The target is a DUF4440 domain-containing protein.

Target sequence: MTISFNDPVKQEIWATLRALNDAWTQGDPDDLVNYFHPNMVAITATDRLRRDGAAECLAGWKGFAEATQIHHWEEIDPVIHVYGDAAVVAYYFDMSFTMGGQTINMGGRDMFFFAREKGRWWAVADQFSAYPA

Starting antibody Fv, with VH and VL each numbered sequentially: VH: DVQLQESGPSLVKPSQTLSLTCSVTGDTDFFGMWSWIRKFPGNRLEYMGYVNVLGSTNYNPSLKSRISITRDTSKNQYYLDLNSVTTEDTATYYCANVFFDYWGQGTLVTVSA VL: DIVLTQSPATLSVTPGNSVSLSCRASQSVSNLLHWYQQKSHESPRLLIKYGSILESGIPSRFSGSGSGTDFTLSINSVETEDFGMYFCQQDYGKGRTFGGGTKLEIK

Computed backbone of the complex, before any changes:
């Protein structure tokens, strides 16, 4: 089932988020910088410190994608709230991947913040929160 | 506003390297990710590759052995080198941003003996 | 490589009539499919992004639909400035490819 939104603005934000997630799950992780604002900040499930800026964020996503073989990724029950040129996207996720010869199944929640600049929506923040093991 | 301008030779001999420059001016806050596309006689468009803000490249697999895209961020210039050209490389060459929503005017390059 | 097949290659239309242009991908590209117009002696212009999102400044007579493998660009009530080449382009996975194009010409 294809997730879609009737609101054209929400649909564009969703399409951008889908492109971002396709890049690291199925595509070329280097394409993530096409969606990351230069000042993006990310908080991961396991790092003690935040990642500041597009380069540090790319290193995180690319490092994971290169260390794993991703078998399944799904965004579940997304919600999008738009506040002018800012937006929040939240969804549950489910994924399966192999790392170091071990297949891992993981679920959790993901919350992205977007800002519209020069006619495009950019990811400006992300909090990735895996469910406890 | 961003403006892109291609420059370089209009005629290149077979077996030589085609070298083009893309000069970018205006509001470069679009994060400096630039690509090369070409249009053959007969209206076929071909993506060639891009270079991102971190200096990493993505190349069309059919060109990977012959193509190099580099940059000089201090000049806002982006360079295409295509080695070992043949007459089949005759095309109009465009630079564009990575989303292909900003394009240069294009420059026709003819490969002929 | 993901091959994009556009049909028809040429479409003749009388101004005021409506048309649909097809782009079929050799495998799913999700909604990472975009449409461009190129008039004679001009650079390509983005019309539709992500399958269905109209680019700012593009007339509302243009629309896009589809996802996965089958995409359609529709032009309601074609105007004389709409004649030219139309290309689809995907940026799914590794590599980016264009379709072969559809020439929209006056009947």
């Amino acid at each position: 089932m294809t997730i879609s939104f009737n609101d054209p603005v929400k649909q564009e934000i969703w399409a951008t988020l889908r492109a971002l997630n396709d890049a690291w799950t199925q595509g070329d992780p280097d394409d993530l910088v096409n969606y990351f604002h230069p000042n993006m900040v990310a908080i991961t499930a396991t790092d003690r410190l935040r990642r500041d800026g597009a380069a540090e964020c790319l290193a995180g996503w690319k490092g994971f994608a290169e260390a794993t073989q991703i078998h399944h990724w799904e965004e579940i029950d997304p919600v999008i709230h738009v506040y002018g040129d800012a937006a929040v996207v939240a969804y549950y996720f489910d994924m399966s991947f192999t790392m170091g010869g071990q297949t891992i199944n993981m679920g959790g929640r993901d919350m992205f913040f977007f800002a519209r600049e020069k006619g495009r929506w950019w990811a400006v923040a992300d909090q990735f929160s895996a469910y406890p093991a | 506003d961003v403006q892109l301008q291609e420059s370089g030779p209009s005629l290149v001999k077979p077996s030589q390297t085609l070298s083009l420059t893309c000069s970018v001016t205006g509001d470069t806050d679009f994060f400096g990710m630039w690509s090369w596309i070409r249009k053959f006689p007969g209206n076929r468009l071909e993506y060639m590759g891009y270079v991102n803000v971190l200096g990493s490249t993505n190349y069309n697999p059919s060109l990977k052995s012959r193509i190099s895209i580099t940059r000089d961020t201090s000049k806002n210039q982006y360079y295409l080198d295509l080695n070992s050209v043949t007459t089949e490389d005759t095309a109009t060459y465009y630079c564009a941003n990575v989303f292909f929503d900003y394009w240069g005017q294009g420059t026709l390059v003819t490969v002929s003996a | 490589d993901i091959v994009l097949t556009q049909s028809p290659a040429t479409l003749s239309v009388t101004p005021g009539n409506s048309v649909s242009l097809s782009c079929r991908a050799s495998q799913s590209v999700s909604n990472l499919l975009h449409w461009y117009q190129q008039k004679s002696h001009e650079s390509p212009r983005l019309l539709i992004k992500y399958g269905s999102i109209l680019e700012s400044g593009i007339p509302s007579r243009f629309s896009g639909s589809g996802s996965g493998t089958d995409f359609t660009l529709s032009i309601n009530s074609v105007e004389t400035e709409d004649f030219g080449m139309y290309f689809c382009q995907q940026d799914y996975g590794k590599g980016r490819t264009f379709g072969g194009g559809t020439k929209l010409e006056i009947k």

The structures and binding effects described here may be plausible, but all are computed and none is measured.

## Mutant 1: VL position 49

Changing VL Lys49 to Asn makes predicted affinity fall sharply. This framework lysine forms a salt bridge with Glu12 on a target helix, although it also lies near the like charge of target Arg120. With the shorter, neutral asparagine, the antibody cannot be placed reliably on the target. The salt bridge probably outweighs any repulsion, so the starting Fv remains the working design.

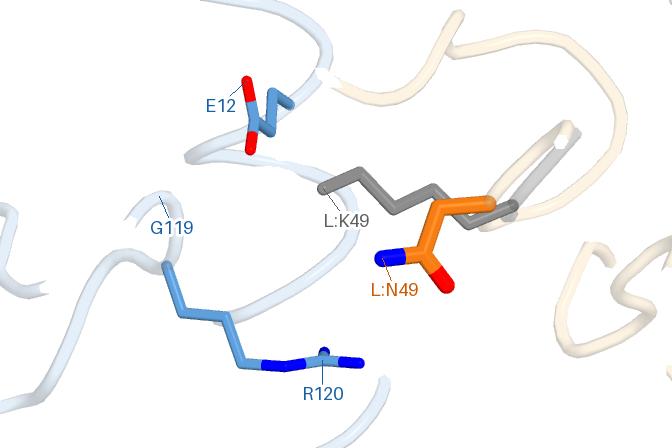
VL Lys49 to Asn near target Glu12 and Arg120, with the old side chain gray, the new one orange and the target blue. The close-ups each come from a single predicted structure, whose polar contacts are dashed; the text follows the consensus of the predictions, so the two can differ.

## Mutant 2: VL position 30

VL Ser30 to Asn leaves predicted affinity essentially unchanged. The CDR-L1 serine only grazes target Asp22, whereas asparagine forms a hydrogen bond to it. A new hydrogen bond need not bring a net gain, perhaps because both partners give up bonds to water. Serine stays.

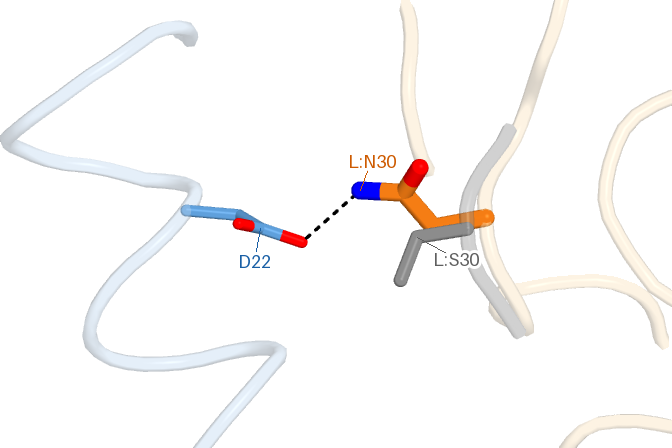
VL Ser30 to Asn beside target Asp22.

## Mutant 3: VH position 31

VH Phe31 to Asp is expected to reduce affinity. In CDR-H1, the phenyl ring rests against target Pro38 and Trp122, good partners for a nonpolar group. Aspartate makes no lasting contact. The likely cost is lost hydrophobic packing, and phenylalanine is retained.

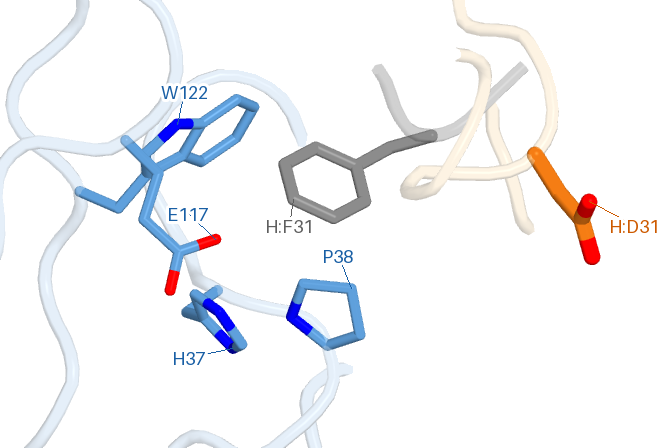
VH Phe31 to Asp, with target His37, Pro38, Glu117 and Trp122.

## Mutant 4: VH position 50

With VH Tyr50 changed to Phe, the antibody is predicted to bind far more weakly. The CDR-H2 tyrosine forms a hydrogen bond to Asp31 on a target helix. Phenylalanine keeps the ring but lacks the hydroxyl, and no dependable binding arrangement emerges. So small a change points to the hydrogen bond as important, and tyrosine stays.

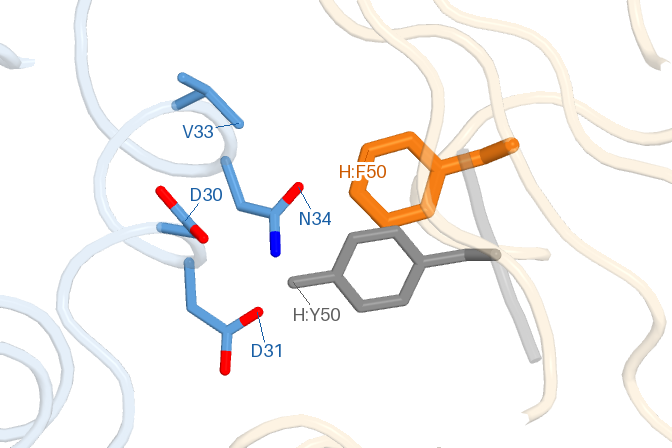
VH Tyr50 to Phe, with target Asp30, Asp31, Val33 and Asn34.

## Mutant 5: VL position 96

Predicted affinity falls steeply when VL Arg96 is changed to Ile. From CDR-L3, arginine makes a salt bridge with the same target Asp31. Isoleucine has neither the charge nor the reach, and the modelled complex becomes uncertain. This aspartate seems to need partners from both chains, so the mutation is dropped.

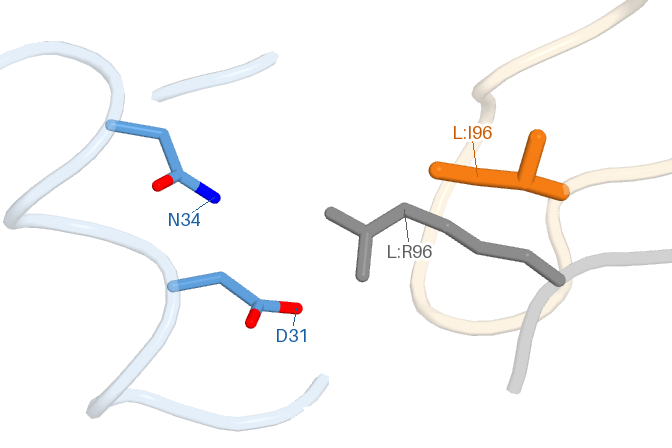
VL Arg96 to Ile near target Asp31 and Asn34.

## Mutant 6: VL position 50

VL Tyr50 to Gly is expected to reduce affinity greatly. This CDR-L2 tyrosine lies against Ala15 on a target helix, where the small alanine leaves room for a broad ring. Glycine removes the side chain altogether, and no convincing complex is found. Lost surface coverage is a likely cause, and the working design is unchanged.

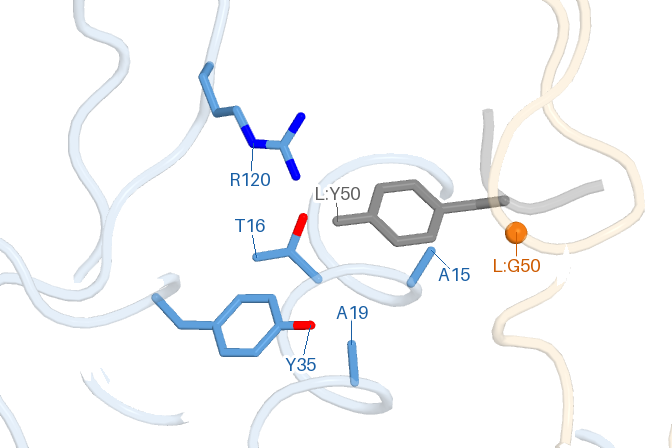
VL Tyr50 to Gly, with target Ala15, Thr16, Ala19, Tyr35 and Arg120.

## Mutant 7: VH position 33

The mutant carrying VH Met33 to Tyr is predicted to bind more weakly. The CDR-H1 methionine packs against target Val33 and Asn34. Tyrosine still touches Val33 and forms a hydrogen bond to its backbone, but loses Asn34. A rigid ring may fit less well than a flexible chain, and it is not adopted.

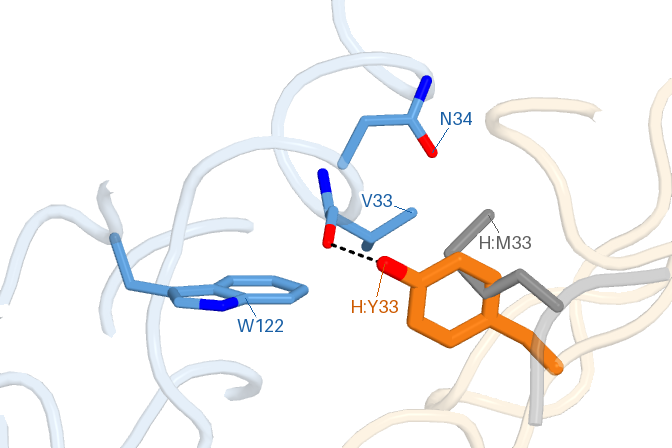
VH Met33 to Tyr, with target Val33, Asn34 and Trp122.

## Mutant 8: VH position 33

With VH Met33 changed to Gln, predicted affinity rises. Glutamine gives up the contact with target Val33 but both packs against and hydrogen-bonds to target Asn34. It is about as long as methionine, with an amide tip that suits another amide. Together with the tyrosine result, this suggests that Asn34 is the more valuable partner. Although VH Asn58 loses its hydrogen bond to target Asp28, this mutant becomes the working design.

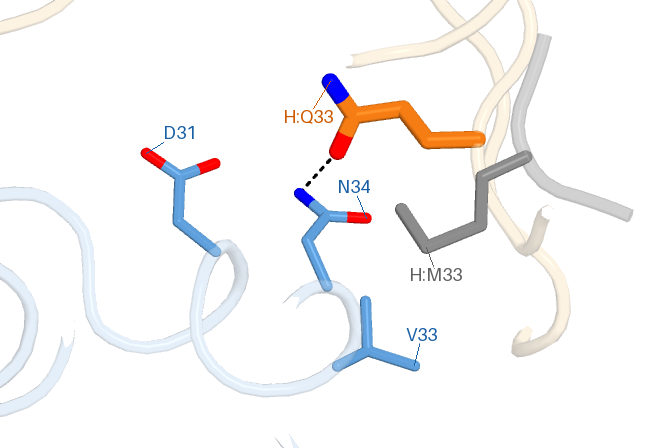
VH Met33 to Gln, with target Asp31, Val33 and Asn34.

## Mutant 9: VL position 50

VL Tyr50 to Asn brings a large fall in predicted affinity. In the current working design, the ring covers both Ala15 and Ala19 of the target. Asparagine is smaller and polar, probably a poor match for their methyl groups, and the antibody's placement becomes unreliable. Tyrosine is kept.

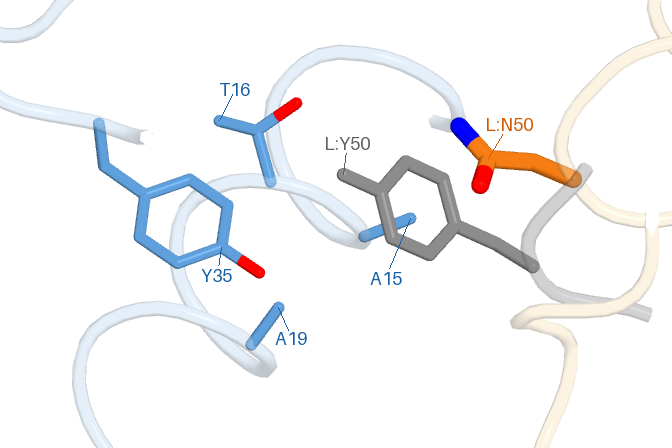
VL Tyr50 to Asn, with target Ala15, Thr16, Ala19 and Tyr35.

## Mutant 10: VL position 50

Changing VL Tyr50 to Asp is expected to reduce affinity severely. Again the ring over target Ala15 and Ala19 is removed, and no trustworthy complex results. Charge need not be the cause, since neutral glycine and asparagine also fare badly. All three lack a large nonpolar face, which the working design retains.

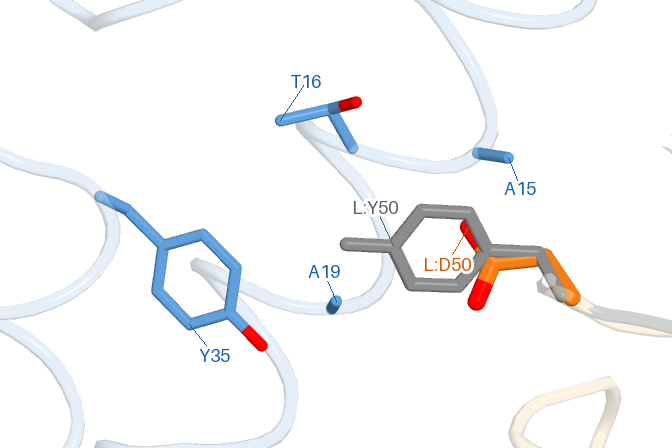
VL Tyr50 to Asp, overlaid on the earlier design's pose, with target Ala15, Thr16, Ala19 and Tyr35.

## Mutant 11: VL position 96

The VL Arg96 to Met mutant is predicted to bind much more weakly. Methionine is long but uncharged, and the salt bridge to target Asp31 gives way to no stable contact. The antibody shifts: VH Phe31 gains packing on target Pro38 and Glu117, while VH Val98 and Phe99 lose target Asn34 and Tyr35, respectively. Length alone apparently cannot replace the charge, so arginine remains.

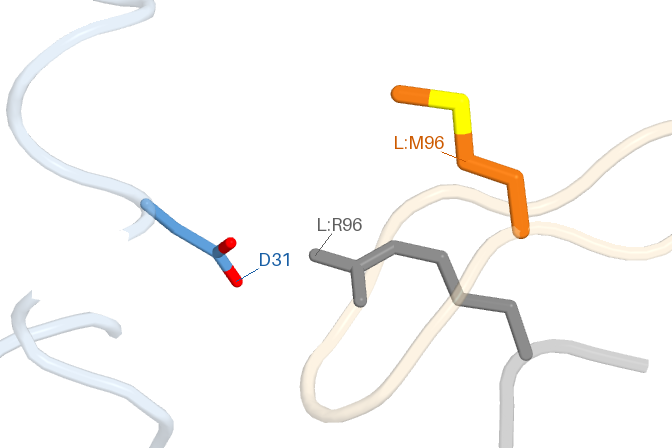
VL Arg96 to Met beside target Asp31.

## Mutant 12: VH position 99

VH Phe99 to Ile is expected to enhance affinity. The CDR-H3 ring packs against target Asn34, Tyr35 and Arg120. Isoleucine keeps only the Asn34 packing, but its backbone forms a hydrogen bond to Arg120.

Elsewhere, VH Gln33 and Tyr50 gain hydrogen bonds to target Asp31 and Asp28, respectively, while VH Asp101 loses its salt bridge to target Arg120. The smaller side chain may let the loops settle more favorably. Ile99 joins Gln33 in the working design.

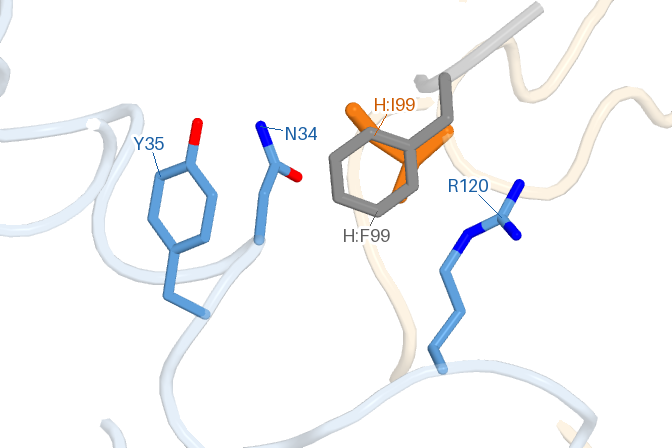
VH Phe99 to Ile, with target Asn34, Tyr35 and Arg120.

## Mutant 13: VL position 96

Predicted affinity falls with VL Arg96 changed to Asp. The salt bridge to target Asp31 disappears, the new aspartate finds no steady partner, and VH Tyr50 loses its bond to target Asp28. The contacts do not explain why reversing the charge costs less than the neutral replacements did, though the background now differs. Every replacement removes the salt bridge, and arginine stays.

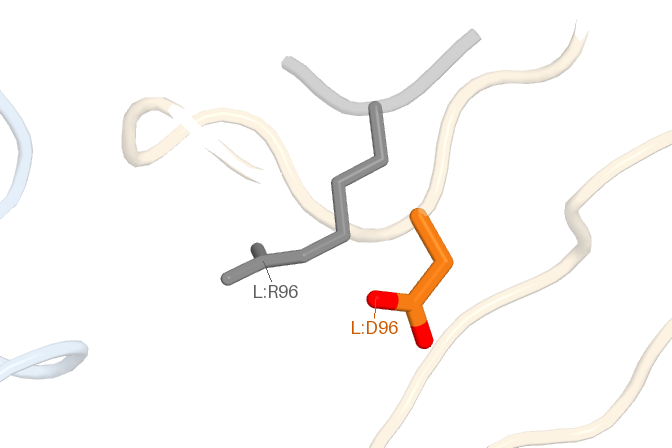
VL Arg96 to Asp, with the old binder overlaid on the new pose and no target residue near enough to draw.

## Mutant 14: VH position 32

Changing VH Gly32 to Thr gives an antibody predicted to bind more tightly. The CDR-H1 glycine scarcely reaches target Val33 and Asn34. Threonine packs against the valine and hydrogen-bonds to the asparagine, so its methyl and hydroxyl plausibly suit this mixed surface.

VH Phe30 also gains packing on target His37, Glu117 and Lys118, while VH Phe31 leaves target Pro38 and VH Gln33 loses its bond to target Asp31 and its packing on Asn34. The benefit may therefore involve the whole loop. Thr32 is carried forward.

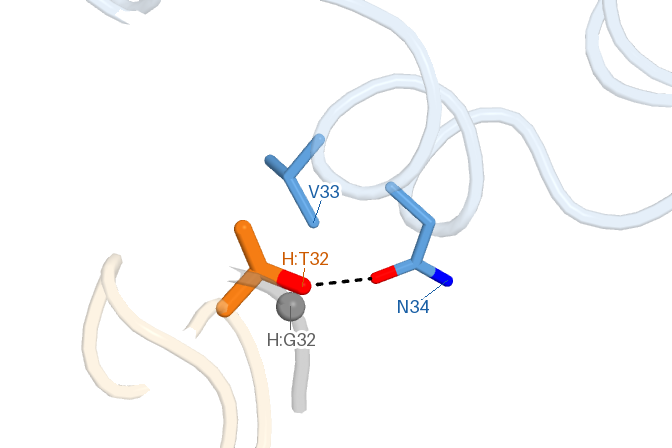
VH Gly32 to Thr beside target Val33 and Asn34.

## Mutant 15: VH position 50

VH Tyr50 to Ile is expected to reduce affinity. Isoleucine cannot make tyrosine's hydrogen bond to target Asp31 and holds no consistent contact. VH Thr32 also loses its bond to target Asn34, and new VH Phe31 packing on target Lys118 and Trp122 does not appear to compensate. As with phenylalanine, the missing hydroxyl is the likely problem, so tyrosine is retained.

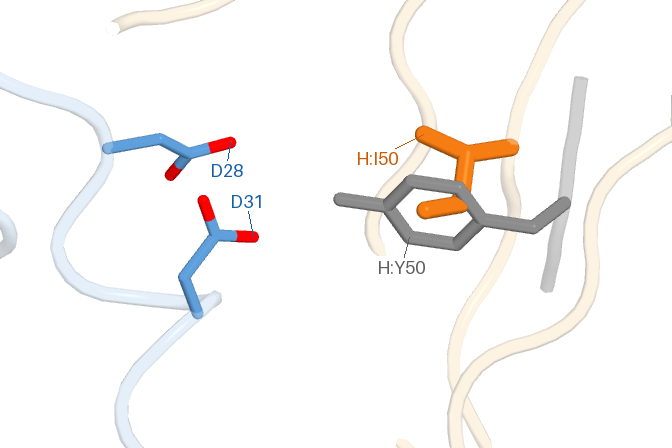
VH Tyr50 to Ile near target Asp28 and Asp31.

## Mutant 16: VL position 92

Predicted affinity rises when VL Tyr92 is changed to Leu. The CDR-L3 tyrosine packs against and hydrogen-bonds to Gln26 in a target loop, while leucine keeps only the packing. However, VL Lys94 gains a salt bridge to target Asp28, and VH Ser56 gains a hydrogen bond to target Asp30. Reduced bulk may allow these new pairings, and the mutation is kept.

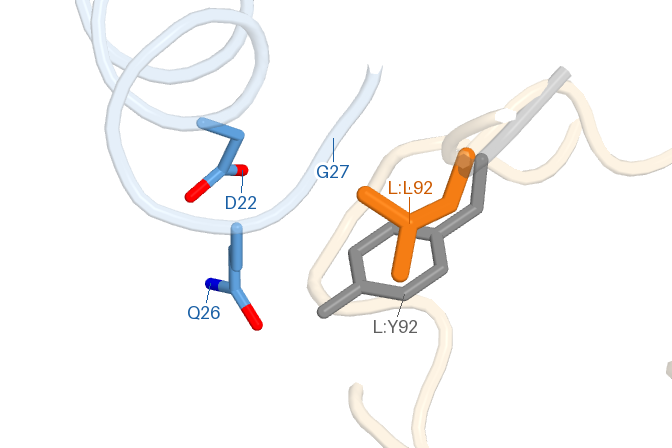
VL Tyr92 to Leu, with target Asp22, Gln26 and Gly27.

## The resulting design

The best design overall combines VH Gly32 to Thr, VH Met33 to Gln, VH Phe99 to Ile and VL Tyr92 to Leu. Its interface is modelled with confidence, and it is predicted to bind far more tightly than the starting Fv.

Final sequences: VH: DVQLQESGPSLVKPSQTLSLTCSVTGDTDFFTQWSWIRKFPGNRLEYMGYVNVLGSTNYNPSLKSRISITRDTSKNQYYLDLNSVTTEDTATYYCANVIFDYWGQGTLVTVSA VL: DIVLTQSPATLSVTPGNSVSLSCRASQSVSNLLHWYQQKSHESPRLLIKYGSILESGIPSRFSGSGSGTDFTLSINSVETEDFGMYFCQQDLGKGRTFGGGTKLEIK

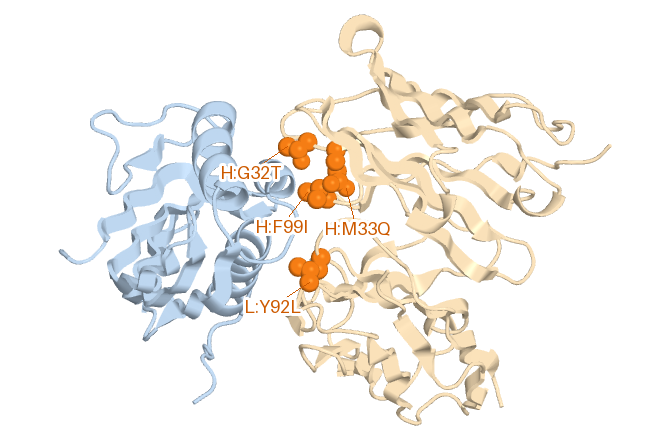
The whole final complex, with the target pale blue, the binder pale orange and the mutated side chains as orange spheres.

## What the target asks of a binder

The predictions favor complementary partners for the target's acidic residues: arginine at VL 96 and tyrosine at VH 50 for Asp31, and lysine at VL 49 for Glu12. They also favor aromatic coverage, with VL Tyr50 over target Ala15 and Ala19, and phenylalanine in CDR-H1 near target Pro38 and Trp122.

Around target Val33 and Asn34, modest polar side chains are preferred, namely threonine at VH 32 and glutamine at VH 33. At VH 99 and VL 92, branched aliphatic residues do better in the models than the original rings.

The changes to avoid are those that strip Asp31 or Glu12 of a partner, put small or polar residues at VL 50, or place aspartate at VH 31 or tyrosine at VH 33. An added hydrogen bond is not enough by itself to raise predicted affinity, so each mutation is best judged by its effect on the whole interface.